# Substitutions at the interface of a nanobody with a DUF4440 protein

The target was a DUF4440 domain-containing protein from Pseudonocardiaceae, possibly one domain of a longer chain. The binder was a 123-residue nanobody (VHH).

Target sequence: MSDVPAEVQRLHRVLATWLGADCDPAVLTEFRDSHAEDFALITTEGAVLTAEELFTALAGAGNSAPGLAIEVDEIAIVAESPEFTVVRFREVHHHDGTSTTRRTTAVLRRTPDGLRWQHVHETAI

Starting nanobody: EVQLVESGGGLVKPGGSLRLSCAASGFTFSDYNMAWFRQAPGKEREFVSAIGSDGTLLYARSVKGRFTISRDNAKNSLYLQMNSLRAEDTAVYYCAALRSRDVLLWILVQDYWGQGTLVTVSS

Computed backbone of the complex, before any changes:
């Protein structure tokens, strides 16, 4: 399961690139393809977003936050099985001299095509 | 009771300009991040622009350079100056508000929505 920490880093780099830079539309496709079809996100405000709601919002928002950076650390495997890994990590989002921090728990499903994000729950800290 | 009331929509020719306003009440306006969204017929609502309580500015790629968001905290008002309008800008425009300091959330979710004002860009 050493691939889970690398996947956490990769996905957040892809997200930061989409939102924070002028980039190829394929970057959003890469982000979208990383998620299970039944993916759901619970935001730091407690809103529940479906995969379709999240991707629709992101599609219109390329480079809307120039220079956005996301740092991920404190990655810990909480639980795992052959089919799923539950991972916890810290994210720091930087934009325009301001930062926000959250601790995130995620469920990743192992499929024949690789890891797929099935659920994310974020708590502001 | 929170209210967001948009005004200033109308019919305009391609290449023209229009200024939208949103009057806010029922909350401490200066504490909120404000945004414009739009929804064209048969399409999903999409992000247009946001302005933070700290002055941070976000623009969708499709409007950057043509639209300018601004706010007047003394008047509890949000504005969108729309220049160089195109047919694809035709939509109902919604004012929205969110308290969170997280700029990603400004794109994803909102606490409050207005009822919308129609902008039609047509020859």
């Amino acid at each position: 399961m050493s691939d889970v920490p690398a996947e956490v880093q990769r996905l957040h780099r892809v997200l930061a690139t989409w939102l924070g830079a002028d980039c190829d539309p394929a970057v959003l496709t890469e982000f979208r393809d990383s998620h299970a079809e039944d993916f759901a996100l619970i935001t730091t405000e407690g809103a529940v977003l479906t995969a379709e709601e999240l991707f629709t919002a992101l599609a219109g928002a390329g480079n809307s936050a120039p220079g956005l950076a996301i740092e991920v650390d404190e990655i810990a495997i909480v639980a795992e099985s052959p089919e799923f890994t539950v991972v916890r990590f810290r994210e720091v989002h930087h934009h325009d001299g301001t930062s926000t921090t959250r601790r995130t728990t995620a469920v990743l499903r192992r499929t024949p095509d690789g890891l797929r994000w099935q659920h994310v729950h974020e708590t502001a800290i | 009771e929170v209210q967001l009331v948009e005004s200033g929509g109308g019919l305009v020719k391609p290449g023209g300009s229009l200024r939208l306003s949103c009057a806010a009440s029922g909350f401490t306006f200066s504490d909120y991040n404000m945004a414009w969204f739009r929804q064209a017929p048969g399409k999903e609502r999409e992000f247009v622009s946001a302005i933070g309580s700290d002055g941070t500015l976000l623009y969708a790629r499709s409007v950057k350079g043509r639209f300018t968001i601004s706010r007047d905290n003394a008047k509890n008002s949000l504005y969108l100056q729309m220049n160089s309008l195109r047919a694809e800008d035709t939509a109902v425009y919604y004012c929205a508000a969110l308290r969170s300091r997280d700029v990603l959330l400004w794109i994803l979710v909102q606490d409050y929505w207005g009822q919308g004002t129609l902008v039609t860009v047509s020859s």

The site on the target comprised a largely nonpolar helical patch (L54, A57), the loop following it (A61 to P66), a strand and turn (T43 to L49), and a polar hairpin (H95 to R102). Both chains are numbered sequentially, without an antibody numbering scheme.

All complexes were computer models, and the binding outcomes were predicted from them rather than measured. Each mutant carried nanobody substitutions made on the best design so far, the incumbent, and was compared with it.

## 1. L105V and V109Y

In CDR3, L105 lay against target T43 and E45, and V109 against target A47 and L49. Substituting valine and tyrosine, respectively, gave weaker predicted binding, and the starting design was retained.

V105 only grazed target T44 and E45, while Y109 exchanged target L49 for E45. Either the shorter reach of valine or the bulk of tyrosine could have loosened the fit.

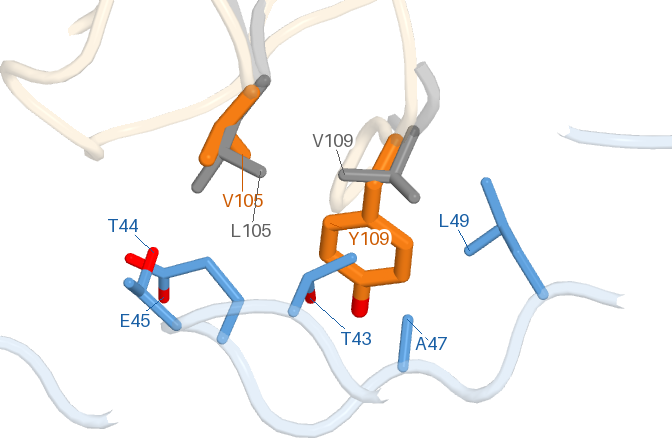
V109Y and L105V near target T43, E45, A47 and L49, with old side chains in gray, new ones in orange and target residues in blue. In every panel, a dashed line is a polar contact in that particular model; only those that persist from model to model count as bonds in the text.

## 2. L57R and I107K

This mutant placed positive charges at CDR2 L57, which brushed target S64, and CDR3 I107, which rested on target A57 and A61. It lost heavily in predicted binding and was discarded.

The complex could not be modelled with confidence. A lysine against two alanines would shed water without gaining a charged partner, a plausible cost, although L57R may have contributed.

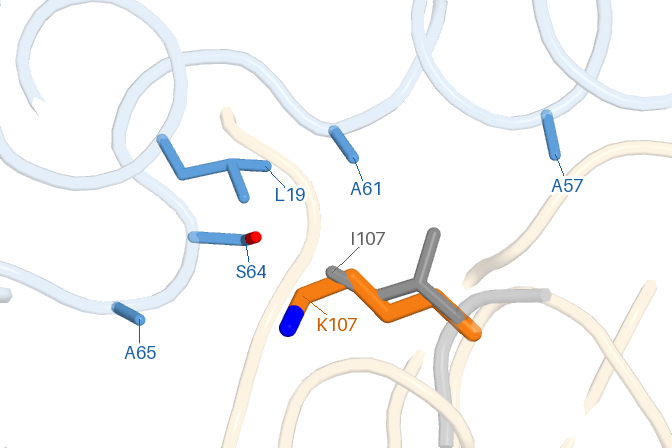
I107K with target L19, A57, A61, S64 and A65.

## 3. Y59T and L105N

CDR2 Y59, in marginal contact with target N63 and S64, became threonine, and L105, against target T43 and E45, became asparagine. Predicted binding was essentially unchanged, so the incumbent stayed.

N105 hydrogen-bonded to target T44, and the backbone of T59 to that of target S64. Polar contacts may have compensated for the lost leucine packing.

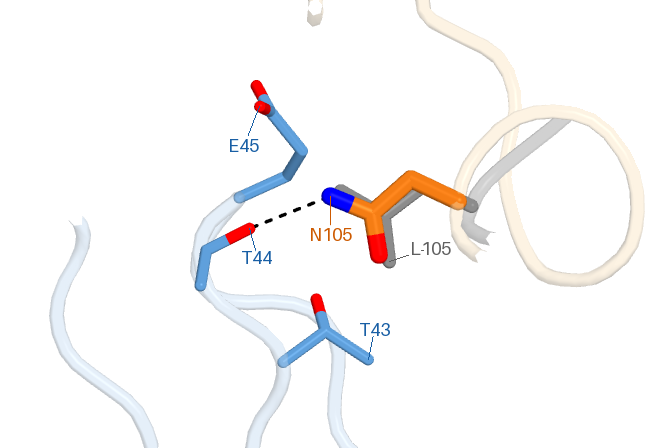
L105N with target T43, T44 and E45.

## 4. L57Y and I107M

Tyrosine replaced L57, at the fringe of target S64, and methionine replaced I107, on target A57 and A61. The computed outcome was a large loss against the incumbent.

Y57 remained peripheral, whereas M107 left the two alanines for target L19. This suggested that shape mattered at position 107 as well as hydrophobicity, though neither substitution was isolated.

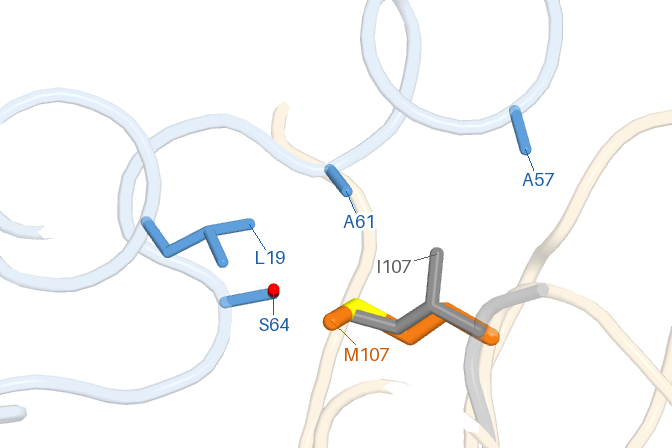
I107M with target L19, A57, A61 and S64.

## 5. V103P

CDR3 V103, which lightly touched target L68 and H95, was changed to proline. The mutant's modelled engagement with the target weakened, and valine was kept.

P103 made no consistent target contact. Binder L104 gained contact with target L19, while binder L58 lost its packing on target S64. Proline restricts the backbone and lacks an amide hydrogen, so it may have distorted the loop.

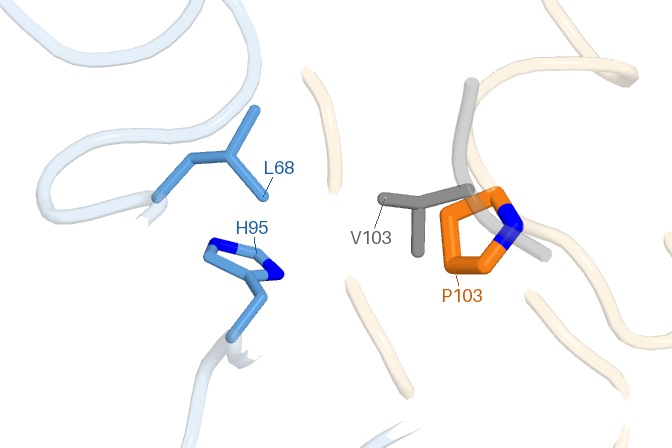
V103P with target L68 and H95.

## 6. D102E and V109T

CDR3 D102, salt-bridged to target R102, was lengthened to glutamate, and V109, on target A47 and L49, became threonine. The prediction was better binding, and this mutant became the incumbent.

E102 kept the salt bridge, lay against target T44, T100 and R102, and hydrogen-bonded to target T44, although only the bridge and the T100 contact persisted in later models. T109, similar in shape to valine, stayed on target L49. The gain could not be assigned to either substitution from this pair.

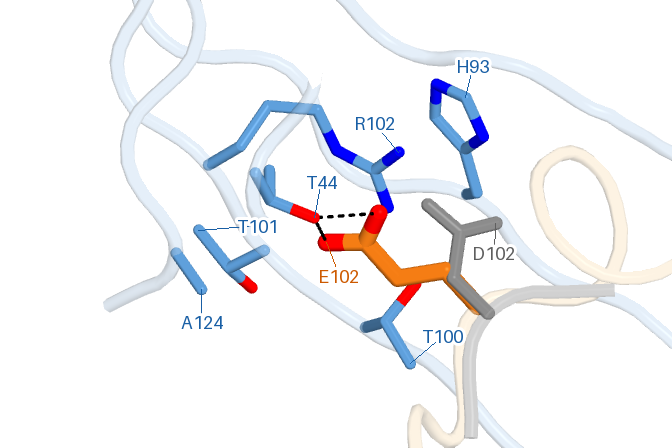
D102E with target T44, T100, R102 and A124.

## 7. S100T and I107L

In CDR3, S100 sat against target E45 and I107 against target A61. The mutant with threonine and leucine at these positions lost by a wide margin in predicted binding and was not retained.

The new threonine added a hydrogen bond to target E45, and L107 still met target A61, so the contacts did not explain the loss. Both substitutions altered branching next to the backbone, which can affect loop conformation.

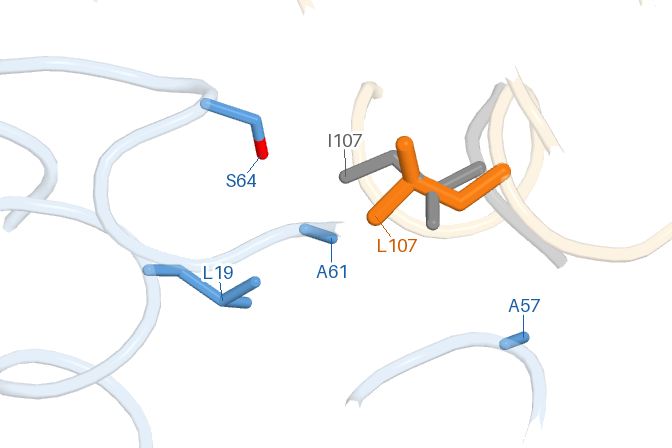
I107L with target L19, A57, A61 and S64.

## 8. T56R

CDR2 T56, which scarcely reached target H95 and D96, was replaced with arginine. Relative to the incumbent, predicted binding improved, and T56R was carried forward with D102E and V109T.

R56 lay along target D96 and T98. The longer side chain probably closed a gap to the hairpin. Its positive charge may also have suited the aspartate, although no salt bridge was seen.

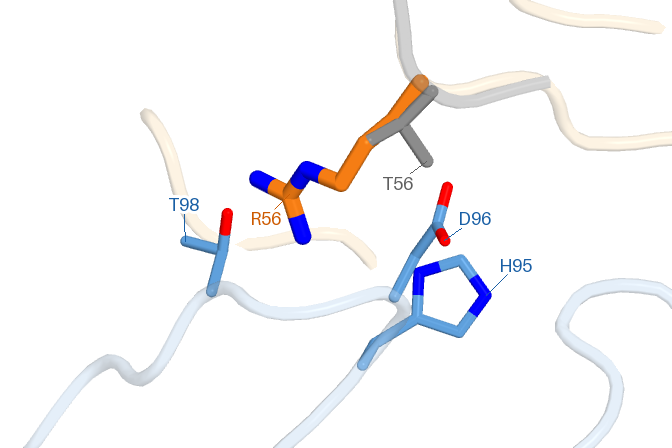
T56R with target H95, D96 and T98.

## 9. Y59H and V103P

Y59, whose backbone now hydrogen-bonded to that of target S64, became histidine, and V103, at the edge of target L68 and H95, became proline. The computed result was a large loss in binding, and neither was kept.

H59 lacked the backbone bond, and P103 again had no stable target contact. Proline had already been unfavorable alone, and loosening CDR2 may have added to its cost.

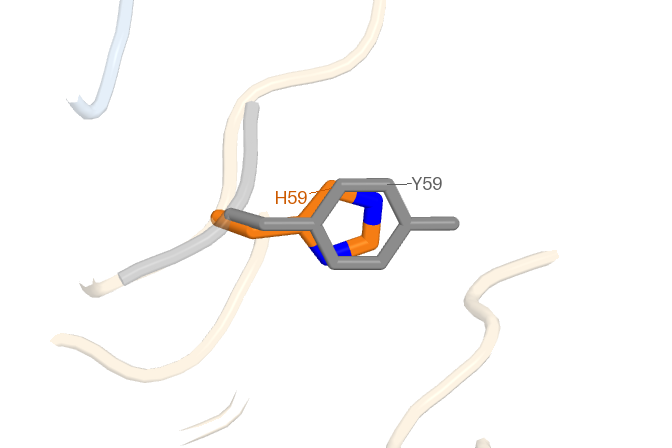
Y59H, with no target residue close enough to be drawn.

## 10. L58V

CDR2 L58, which covered target S64 and A65, was shortened to valine. Modelled engagement with the target declined, and the incumbent stood.

V58 reached target S64 but no longer A65. A new hydrogen bond between binder D54 and target T98 apparently did not make up for the reduced coverage of this loop.

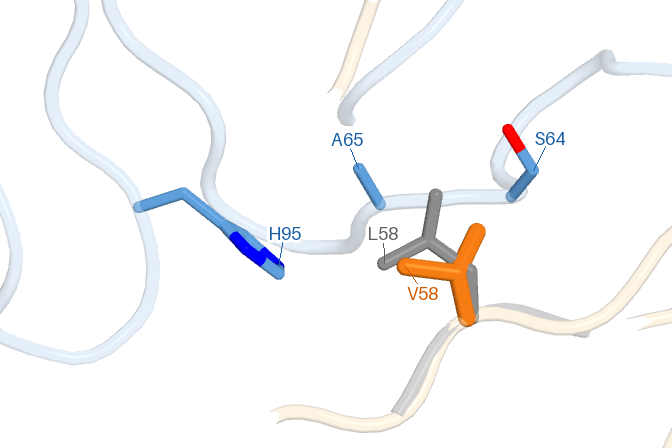
L58V with target S64, A65 and H95.

## 11. E102D and L105E

E102, which contacted target T100 and paired with target R102, reverted to aspartate, while L105, on target T43 and E45, became glutamate. The prediction was little or no change in binding, and the pair was not adopted.

D102 kept the salt bridge and hydrogen-bonded to target T100. E105 formed hydrogen bonds with target T43 and T44, including the T44 backbone, but approached target E122. Repulsion between the glutamates may have offset the new bonds.

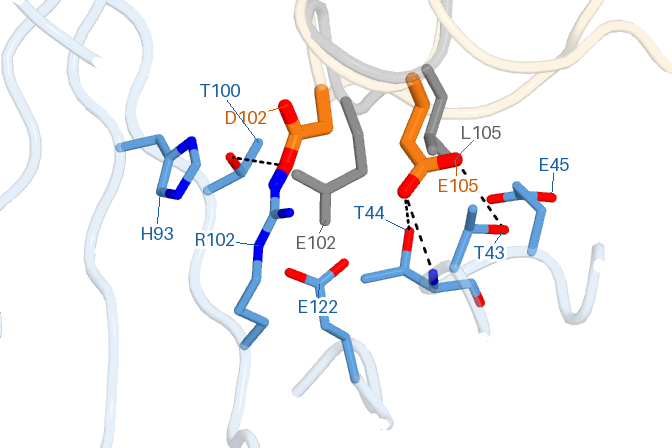
E102D and L105E with target T43, T44, E45, T100, R102 and E122.

## 12. E102L and I107K

Leucine replaced E102, the partner of target T100 and R102, and lysine replaced I107, on target A61. This mutant fell far behind the incumbent in predicted binding.

No reliable placement on the target emerged. The pair removed a charge from a salt bridge and introduced one at a nonpolar contact, and either could have been damaging.

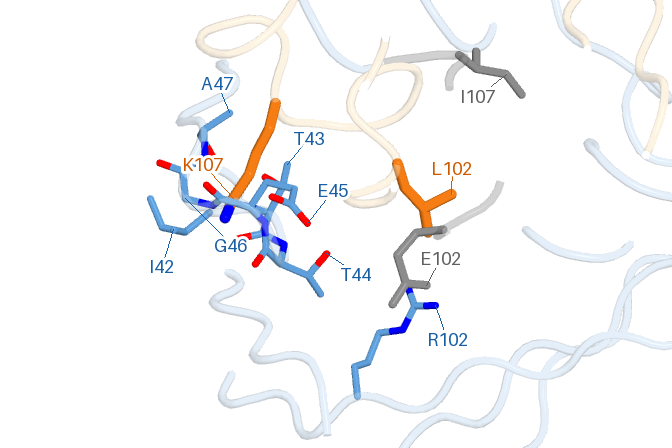
E102L and I107K, laid onto the earlier design's pose, with target I42 to A47 and R102.

## 13. E102L

Here E102, against target T100 and R102, was changed to leucine alone. Relative to the incumbent, predicted binding deteriorated sharply.

The binding geometry was again uncertain. Leucine cannot pair with arginine, so loss of the salt bridge was the likely cause. Because E102L sufficed for a large loss, mutant 12 said little about I107K.

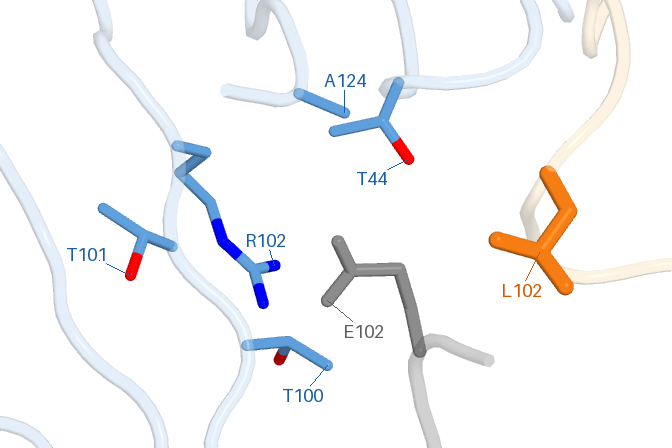
E102L, laid onto the earlier design's pose, with target T44, T100, R102 and A124.

## 14. E102D

E102 was shortened to aspartate, without other substitutions, at its contact with target T100 and R102. The computed binding outcome was about even, and glutamate remained.

D102 gave up the packing on target T100 but preserved the salt bridge, suggesting that charge mattered more than length. It also hinted that V109T had contributed to the gain in mutant 6, although this comparison was made with R56 present.

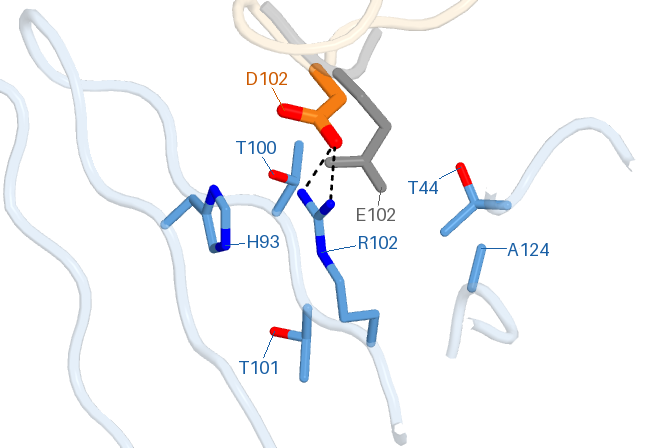
E102D with target T44, T100, R102 and A124.

## 15. R56G

Glycine removed the side chain of R56, which had rested on target D96 and T98. Predicted engagement with the target fell steeply, and arginine was retained.

G56 made only a glancing contact with target D96. This supported a role for arginine's reach, though glycine may also have made CDR2 more flexible.

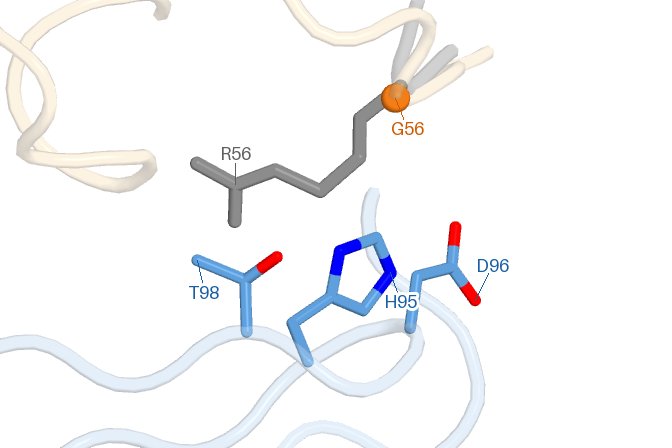
R56G with target H95, D96 and T98.

## 16. E102H

Histidine was substituted for E102, which lay on target T100 and bridged to target R102. The prediction was much worse binding, and the incumbent was kept.

The models gave no dependable arrangement of the complex. Histidine is polar but neutral or positive, so it presumably could not replace a carboxylate opposite arginine.

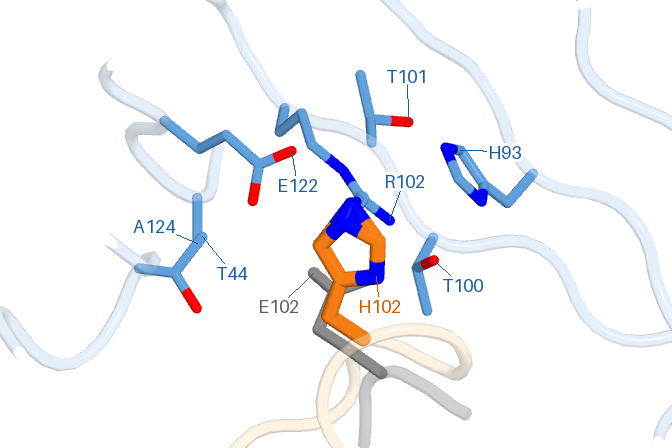
E102H with target T44, H93, T100, R102 and E122.

## 17. L105T

L105, in contact with target T43 and E45, became threonine. This mutant lost to the incumbent in predicted binding.

Like valine in mutant 1, T105 only skimmed target T44 and E45. Leucine, asparagine and glutamate all extend farther, and each had either packed or hydrogen-bonded here. Short, β-branched side chains therefore seemed poorly suited, whatever their polarity.

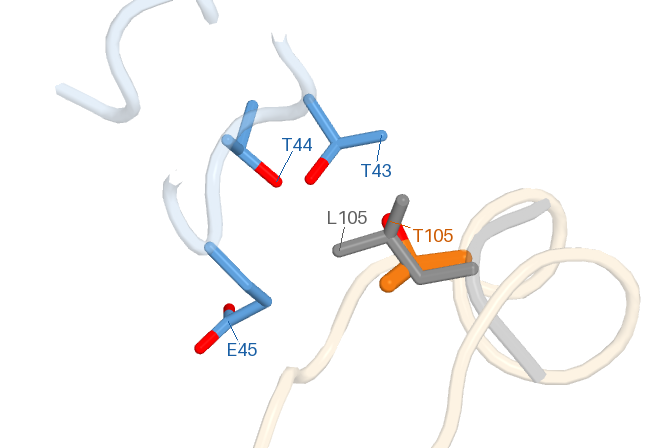
L105T with target T43, T44 and E45.

## 18. E102Y

Tyrosine took the place of E102 beside target T100 and R102. Against the incumbent, the computed binding outcome was a large loss.

Y102 settled against target T100 and A124 but formed no salt bridge. Aromatic packing appeared unable to replace the charge pair.

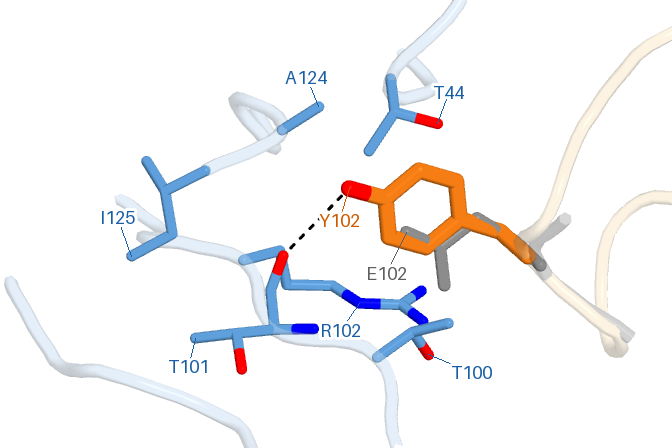
E102Y with target T44, T100, R102, A124 and I125.

## Final design and preferences of the target

The best design was mutant 8, carrying T56R, D102E and V109T. Its predicted binding was far better than that of the starting nanobody, and its interface was modelled with confidence.

Final nanobody: EVQLVESGGGLVKPGGSLRLSCAASGFTFSDYNMAWFRQAPGKEREFVSAIGSDGRLLYARSVKGRFTISRDNAKNSLYLQMNSLRAEDTAVYYCAALRSREVLLWILTQDYWGQGTLVTVSS

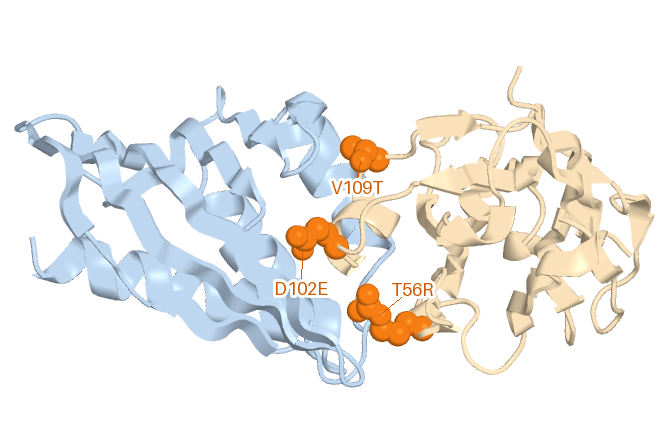
The final complex, with the target in pale blue, the binder in pale orange and the side chains changed by T56R, D102E and V109T as orange spheres.

At the target's polar hairpin, the predictions favored complementary charges. Binder position 102 needed an acid opposite target R102, with glutamate and aspartate about equal. At position 56, a long arginine reaching target D96 and T98 was preferred to threonine or glycine.

Elsewhere they favored side chains that fitted closely: L58 across target S64 and A65, beside the backbone hydrogen bond from Y59, and I107 on target A61. Every mutant that altered I107 fared much worse, though each carried a second substitution. Position 105 accepted leucine or, in double mutants, asparagine or glutamate bonded to target T44. A compact T109 sat on target L49, and L108, which was never varied, covered target L49 and L54.

The predictions argued against non-acidic residues at binder position 102, short β-branched residues at 58 and 105, and proline at 103. Additional contacts did not reliably help, particularly when they came at the expense of the salt bridge or of existing packing.